The target is the imidazole glycerol phosphate synthase subunit HisH from Chlorobiaceae.

Target sequence: MVFIADYGAGNLHSVQKAFEYLGVKTVVSADASRLSEYSKVLVPGVGAFGHAIGSFNRSGFSDAIREHIDKGRHVLGICLGMQLFLTESEEMGAHRGLDVVAGKVRLFRDTDEKVPQIGWNSVDYCRDSELFRGIPDKSFFYFVHSYYCDPVHSADVVATTFFGGKNFCSAIEKNGIFAVQFHPEKSSEAGLQVLKNFAKC

Starting antibody Fv, numbered sequentially along its heavy (H:) and light (L:) chains: VH: EVQLQESGPGLVKPSQSLSLTCTVTGYSLTSIYAWNWLRQLPGNKLEWMGYIMFNGGTVYNPSLKRRISITRDTSKNQFFLQLNSVTTEDTATYYCARDPNGGGSGMDYWGQGTSVTVSS VL: DIQMTQTTSSLSASLGDRVTISCRASQDISGFLNWYQQKPDGTVKLLIYYAAYLESGVPSRFSGSGSGTDYSLTISNLDQDDIATYFCQQWDDYPWTFGGGTKLEIK

Predicted structure:
Amino acid sequence: MVFIADYGAGNLHSVQKAFEYLGVKTVVSADASRLSEYSKVLVPGVGAFGHAIGSFNRSGFSDAIREHIDKGRHVLGICLGMQLFLTESEEMGAHRGLDVVAGKVRLFRDTDEKVPQIGWNSVDYCRDSELFRGIPDKSFFYFVHSYYCDPVHSADVVATTFFGGKNFCSAIEKNGIFAVQFHPEKSSEAGLQVLKNFAKC
Amino acid sequence: EVQLQESGPGLVKPSQSLSLTCTVTGYSLTSIYAWNWLRQLPGNKLEWMGYIMFNGGTVYNPSLKRRISITRDTSKNQFFLQLNSVTTEDTATYYCARDPNGGGSGMDYWGQGTSVTVSS
Amino acid sequence: DIQMTQTTSSLSASLGDRVTISCRASQDISGFLNWYQQKPDGTVKLLIYYAAYLESGVPSRFSGSGSGTDYSLTISNLDQDDIATYFCQQWDDYPWTFGGGTKLEIK
């Protein structure tokens, strides 16, 4: 059973439908106090980092997520949710994140490519991963984002993707902390397998 | 410049199969992510029917899944619609369109459309 | 299926006017919405993608806005070339679905 954090940033319905298709039960709740009853938590979201982190802090999810991780439990951040895990974002000035993964969230700059990145792109695995178990290397996943995560520690990065003239971090795996920049709920069979792998780990 | 052109018979009898061709010029079917079929039913009702991806994979509208097939011939840079067991409710203008990013995120070039009537 | 509703089926305006066309989704679609223009001869063009991004080659007098379930297309400084039917389309979930269209006429 997966707890899906509702902190007002949207994209809850699509993620919940993907888990229901997989036969995985979910609870969608804005009540951060309930998070302690679950071993698996998902942080979804789309939109601006600065607004999202404010809502996340006011709802109590920031403290609840840190406690969840401290107890050795599992969390998955999707898209904006991945970005919230980092130390800070440059979006509209410096905004502090949860700092459960050391690093910064940066805008794609100095590229001829259209930003945001919208569409299917391949994901190159850097090392063994629970999330990508049974999924071929260089599989395609669906991306919609203008900002990317730049972790300080290469050991936290499990996958990269090429866009805007750089290989950016498309997935993180660190001591029960999982995060993906792509939308697994929009990524067909490979994306569904990522969600299934998270639910079973 | 990218151009898409639909072609095929304009009249089909009920219970038969509808077959249409989209001929693409200006880009390769294998270099752009998704190639779509759509139709406009009476009353301006636009309906997405399905697509074929650059690698040959297909996705169909669930409402049509048992009757629809989308295929391609990359050597001719063409992709095809087959809709089986048609009824008068399949009377529409049919369009092909490209989605360069995939996932329904924006069909930037459309064909001119071809009118198909299903009638005895 | 996600239903897309354009309650105004027809709209008349004068050259130079500013018009707004509305689109409502049956559920939150998180900005996964496009706008298309269909000319009277049937030709279709993408105007706006991802709620607010202007497609290349589209005049800047077109703009998109909205979030959640409610979205709008605004056409400023209405031109003769803008006579068309305008459709919204969601891409949040399968199947991709369209609004019923809003026909714009110049009076």

Every structure and binding outcome here comes from computation rather than experiment.

## Variant 1: H:Tyr33Phe + L:Ser56Gly

Next to the starting design, this variant is predicted to bind about equally well. H:Tyr33 lies against Trp120 and Phe140 (unprefixed residues are the target's), whereas phenylalanine makes no lasting contact. L:56 contacts the target in neither form. The tyrosine's packing therefore seems dispensable, and the starting design is kept.

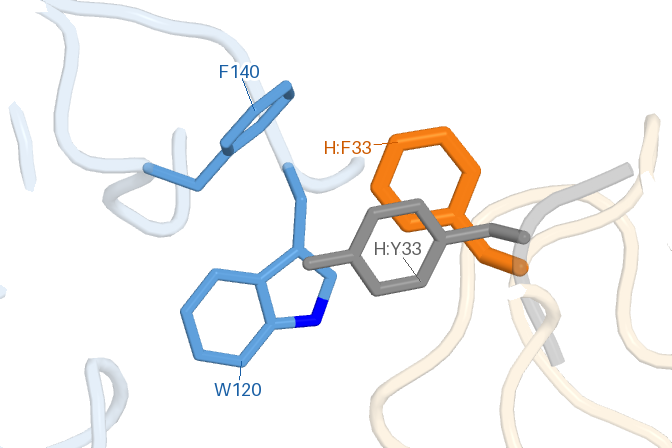
H:Tyr33Phe beside Trp120 and Phe140, with the old side chain gray, the new one orange and target residues blue. Only one of the repeated predictions is pictured each time, with dashes for its possible hydrogen bonds; the description keeps to bonds found in a majority of the models.

## Variant 2: L:Tyr49Thr

The prediction for L:Tyr49Thr is a large loss. This framework tyrosine rests on Ile118, in a target strand, and with threonine the complex cannot be modelled reliably. A short side chain probably fails to reach the hydrophobic surface that the ring covers. Tyrosine stays.

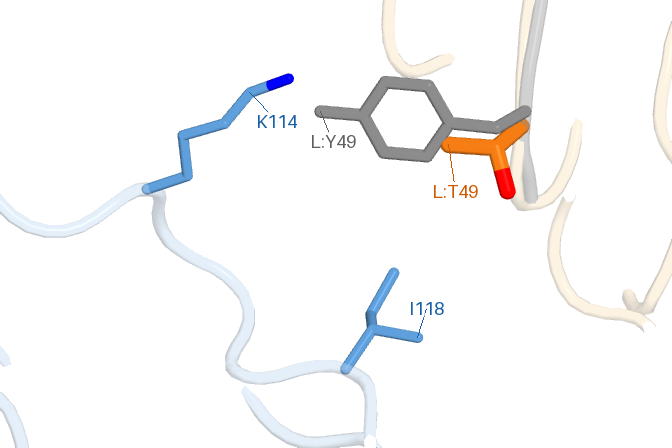
L:Tyr49Thr with target Lys114 and Ile118.

## Variant 3: L:Phe32Pro

One would expect L:Phe32Pro to bind far more weakly than the starting design. In CDR-L1, the phenylalanine packs against Val144 and Lys186, whose long aliphatic stem suits a nonpolar neighbor. Proline yields no dependable binding mode, plausibly because it both removes that packing and constrains the loop. It is discarded.

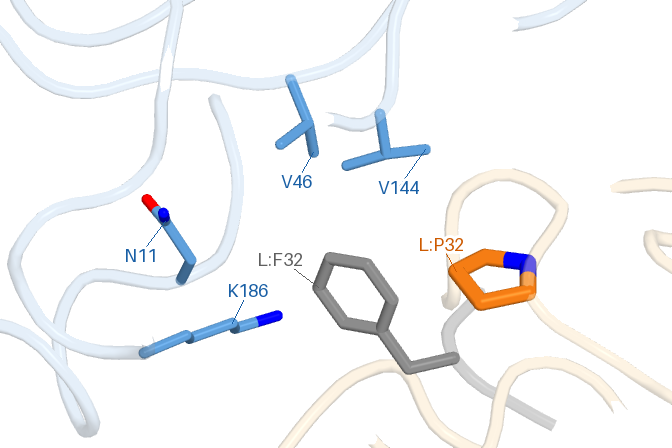
L:Phe32Pro with target Asn11, Val46, Val144 and Lys186.

## Variant 4: L:Tyr94Glu

Predicted affinity rises with L:Tyr94Glu. Neither residue at this CDR-L3 position holds a contact with the target, so local interactions do not explain the gain. Elsewhere, H:Ile32 now meets Phe140 and H:Met53 meets Trp120, while H:Tyr33 leaves Trp120, suggesting an indirect adjustment of the fit. This becomes the best design so far.

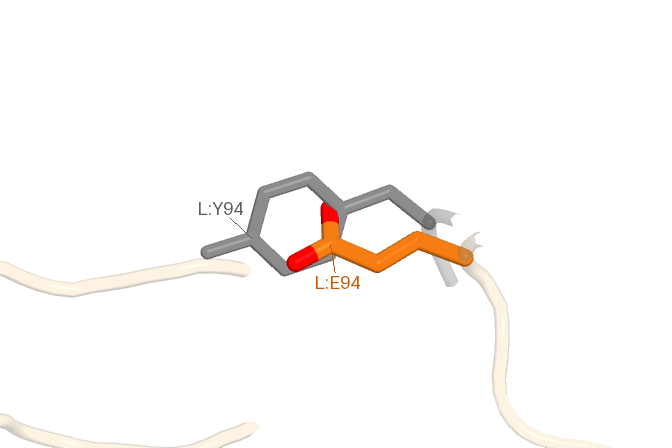
L:Tyr94Glu, with no target residue near enough to show.

## Variant 5: H:Phe54Trp + H:Ser105Ala

This variant is modelled to bind better than the best design so far. H:Phe54, in CDR-H2, has no persistent contact in that design, but the larger tryptophan reaches both Trp120 and Phe140. In CDR-H3, alanine gives up the serine's hydrogen bond to Tyr142 and only grazes Ile118 and Tyr142. Added aromatic packing may outweigh the lost bond, although the two effects are not separated. Both substitutions are carried forward.

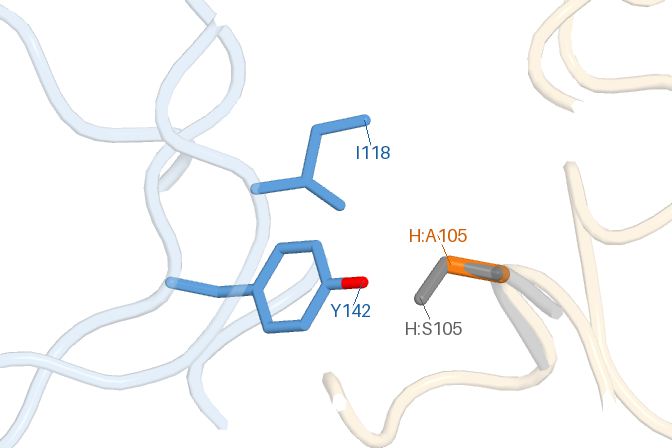
H:Ser105Ala with target Ile118 and Tyr142.

## Variant 6: H:Val59Asp

The computed result for H:Val59Asp is essentially no change. Neither valine nor aspartate engages the target, which may be why the charge is tolerated. H:Tyr33 gains a hydrogen bond to the Trp120 backbone without evident benefit, and the substitution is not kept.

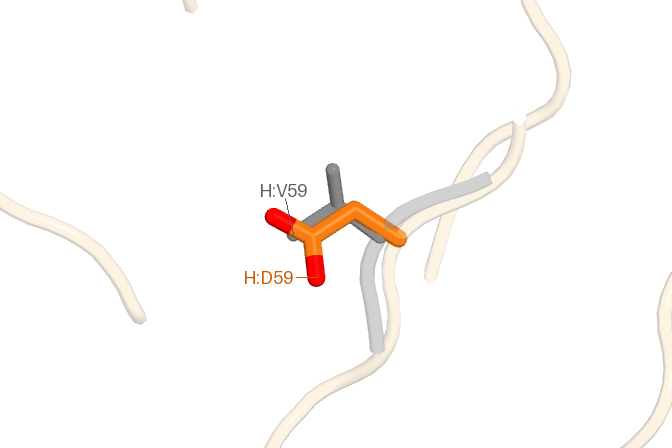
H:Val59Asp, with no target residue within drawing range.

## Variant 7: H:Trp35Ser + H:Gly57Leu + L:Tyr53Ile

One would expect this combination to bind more tightly than the best design so far. H:35 makes no stable target contact before or after, and the new H:Leu57 just brushes Ser188. In CDR-L2, isoleucine takes over the tyrosine's packing on Pro116, a nonpolar loop residue suited to either partner. The salt bridge from L:Glu55 to Lys114 disappears. These contacts do not reveal the source of the gain, and all three substitutions are retained.

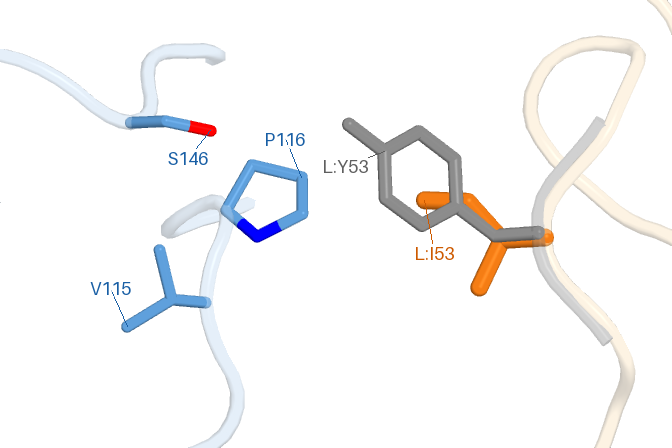
L:Tyr53Ile with target Val115, Pro116 and Ser146.

## Variant 8: H:Ala105Gly + L:Asp28Gly + L:Phe32Pro

Predicted affinity falls sharply with these substitutions. H:105 remains in marginal contact with Ile118 and Tyr142, and L:28 trades a glancing contact with Gly10 for one with Asn11. Proline loses the packing of L:Phe32 on Val46, Val144 and Lys186.

Neighboring contacts also shift. The backbone hydrogen bond of H:Gly102 moves from Tyr142 to Trp120, L:Ser30 exchanges its bond to Asn11 for packing on Val46, L:Gln27 leaves His13, and L:Tyr49 meets Lys114. Proline is the likeliest cause of the loss, given its effect alone in variant 3. Nothing is carried forward.

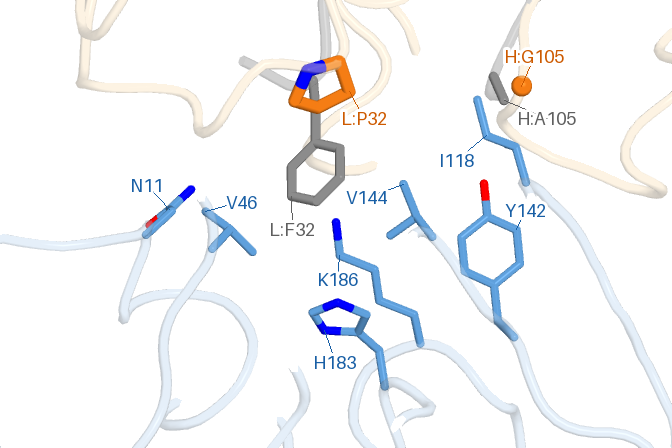
L:Phe32Pro and H:Ala105Gly with target Asn11, Val46, Ile118, Tyr142, Val144, His183 and Lys186.

## Variant 9: H:Leu57Ala

H:Leu57Ala is predicted to bind about as well as the best design so far. Shortening the side chain removes its faint contact with Ser188, so leucine's bulk probably contributed little in variant 7. With no advantage to alanine, leucine stays.

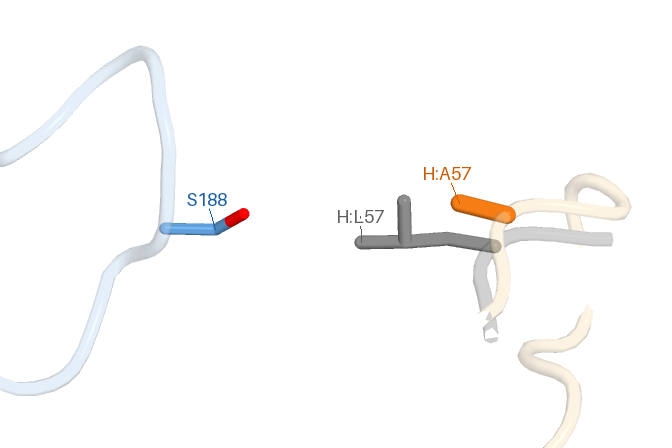
H:Leu57Ala with target Ser188.

## Variant 10: H:Met53Phe

The prediction for H:Met53Phe is a loss. Both residues pack against Trp120, so the contacts alone do not account for it. Flexible methionine may follow the indole surface more closely than a rigid ring can. Methionine is kept.

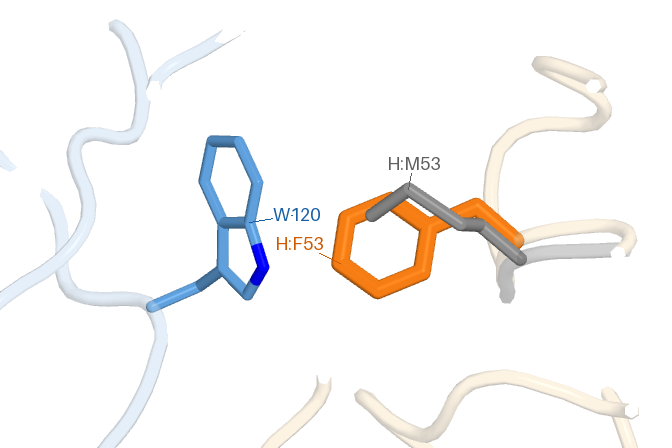
H:Met53Phe with target Trp120.

## Variant 11: H:Gly102Ile + L:Ser30Thr

One would expect this pair to bind much more weakly than the best design so far. H:Gly102 hydrogen bonds through its backbone to Tyr142, and L:Ser30 bonds to the backbone of Asn11. The variant gives no trustworthy model of the complex. Both replacements are beta-branched and could crowd these close approaches, but either might be responsible. Neither is adopted.

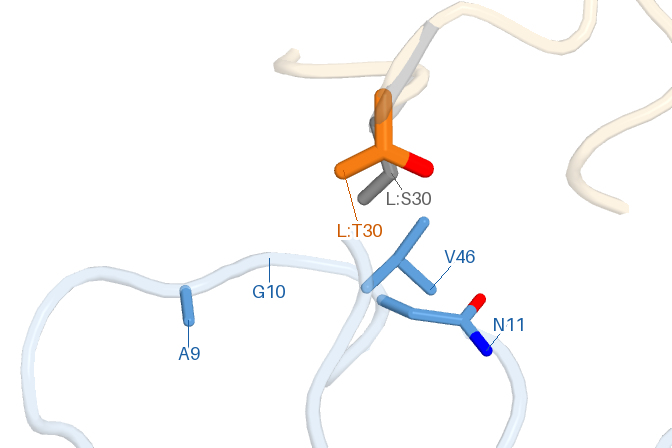
L:Ser30Thr with target Ala9, Gly10, Asn11 and Val46.

## Variant 12: H:Trp54Phe + L:Asp28Ser + L:Ser30Arg

Modelled affinity drops with this combination. H:Trp54, which by now packs only on Phe140, gives way to a smaller ring with the same partner. L:28 moves from skimming Gly10 to resting on Asn11. Arginine replaces the L:Ser30 hydrogen bond to Asn11 with packing on Val46 and a salt bridge to Glu185. Meanwhile, L:Phe32 loses Val46 and L:Trp91 gains packing on Lys186.

The new interactions apparently do not repay what is surrendered, though no single substitution can be blamed. The variant is set aside.

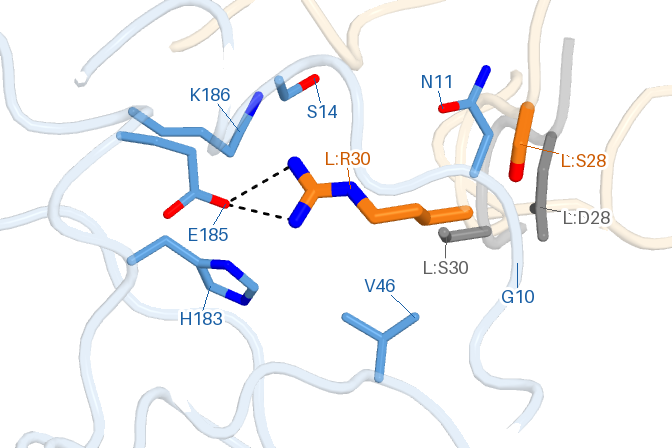
L:Ser30Arg and L:Asp28Ser with target Gly10, Asn11, Ser14, Val46, His183, Glu185 and Lys186.

## Variant 13: H:Ile32Glu + L:Ser30Thr + L:Phe32Ile

This variant is predicted to bind far worse than the best design so far. H:Glu32 still lies on Phe140 but brings a charge to a nonpolar surface. L:Thr30 packs on Gly10 and Val46 instead of bonding to Asn11, and L:Ile32 holds none of the phenylalanine's contacts with Val46, Val144 and Lys186. Each change could contribute, and a new backbone hydrogen bond from L:Glu94 to Lys17 does not compensate. None is kept.

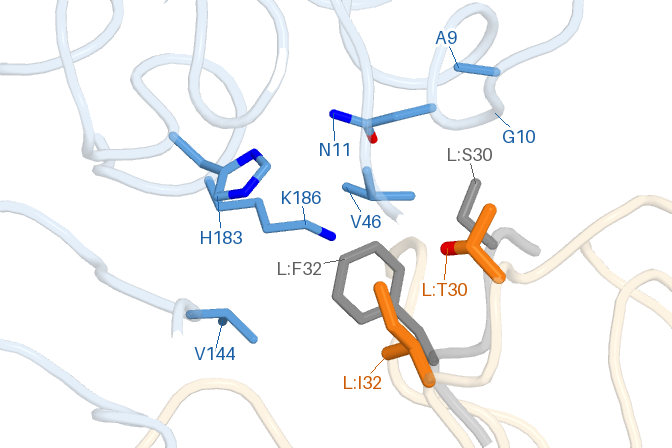
L:Ser30Thr and L:Phe32Ile with target Ala9, Gly10, Asn11, Val46, Val144, His183 and Lys186.

## Variant 14: H:Gly103Asp + L:Ile53Trp

The computed outcome for this pair is a large loss. H:Gly103 sits at the edge of Trp120 and Tyr142, and L:Ile53 rests on Pro116. After substitution, the antibody cannot be placed with confidence. Aspartate may be unwelcome beside the aromatic rings, or tryptophan may be too large for a site that accepts tyrosine and isoleucine. Both substitutions are dropped.

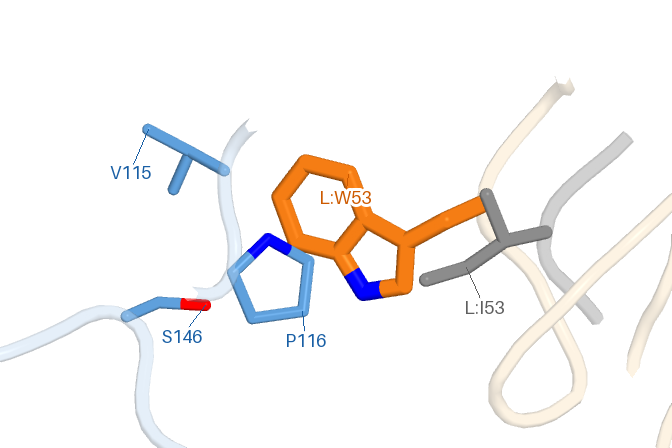
L:Ile53Trp with target Val115, Pro116 and Ser146.

## Variant 15: H:Gly103Tyr + L:Phe32Met

One would expect this variant to bind about as tightly as the best design so far. H:Tyr103 packs on Tyr142 and Lys186, showing that the position can accommodate bulk. L:Met32 keeps the contact with Lys186 but loses Val46 and Val144.

Elsewhere, H:Asn101 gains a backbone hydrogen bond to Tyr142, L:Ser30 meets Val46, and L:Asp92 forms a salt bridge with Lys186, while L:Trp91 loses its backbone bond to that lysine. Gains and losses may cancel, and the pair is not adopted.

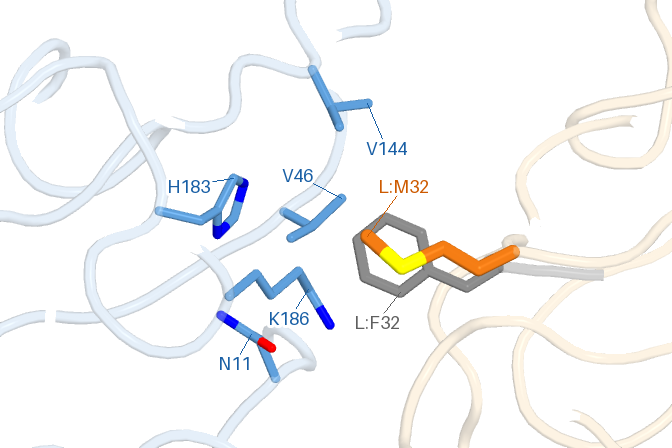
L:Phe32Met with target Asn11, Val46, Val144, His183 and Lys186.

## What the target favors

The best design overall is variant 7, which carries H:Trp35Ser + H:Phe54Trp + H:Gly57Leu + H:Ser105Ala + L:Tyr53Ile + L:Tyr94Glu. Its interface is modelled with confidence, and it is predicted to bind far better than the starting design.

Final sequence: VH: EVQLQESGPGLVKPSQSLSLTCTVTGYSLTSIYASNWLRQLPGNKLEWMGYIMWNGLTVYNPSLKRRISITRDTSKNQFFLQLNSVTTEDTATYYCARDPNGGGAGMDYWGQGTSVTVSS VL: DIQMTQTTSSLSASLGDRVTISCRASQDISGFLNWYQQKPDGTVKLLIYYAAILESGVPSRFSGSGSGTDYSLTISNLDQDDIATYFCQQWDDEPWTFGGGTKLEIK

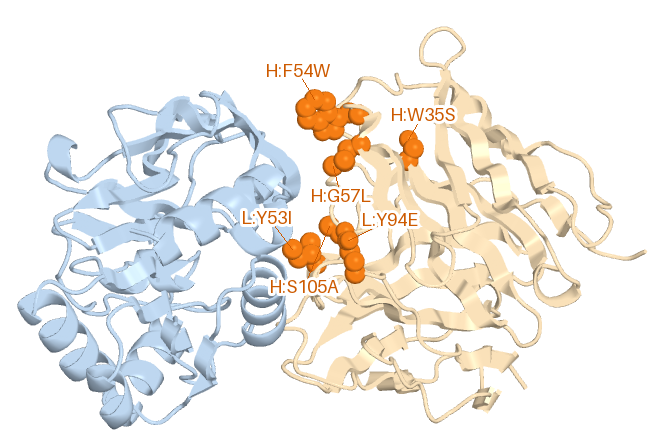
The final complex, with the target pale blue, the binder pale orange and side chains that differ from the start as orange spheres.

The predictions favor nonpolar coverage of the target's strands. Aromatic rings serve at L:Tyr49 on Ile118 and L:Phe32 on Val46, Val144 and Lys186, the two positions where single substitutions cost most. L:Tyr50 and L:Trp91, both untested, extend this coverage over Ile118, Tyr142 and Val144. Trp120 prefers methionine to phenylalanine at H:53, Phe140 is met by H:Ile32 and H:Trp54, and Pro116 suits a moderately sized hydrophobe such as L:Ile53.

Polar contacts complete the interface. Small residues at H:Gly102 and L:Ser30 hydrogen bond to Tyr142 and Asn11, while the unvaried L:Asp92 bonds through its backbone to Ser14 and Lys186, and L:Asp93 forms a salt bridge with Lys17. Glutamate is favored over tyrosine at L:94, for reasons the contacts leave unclear.

The predictions argue against threonine at L:49 and proline at L:32. Less certainly, because they appear only in combinations, they disfavor enlarging L:Ser30 or H:Gly102, isoleucine at L:32, tryptophan at L:53, and acidic residues at H:32 or H:103, beside the target's aromatic rings.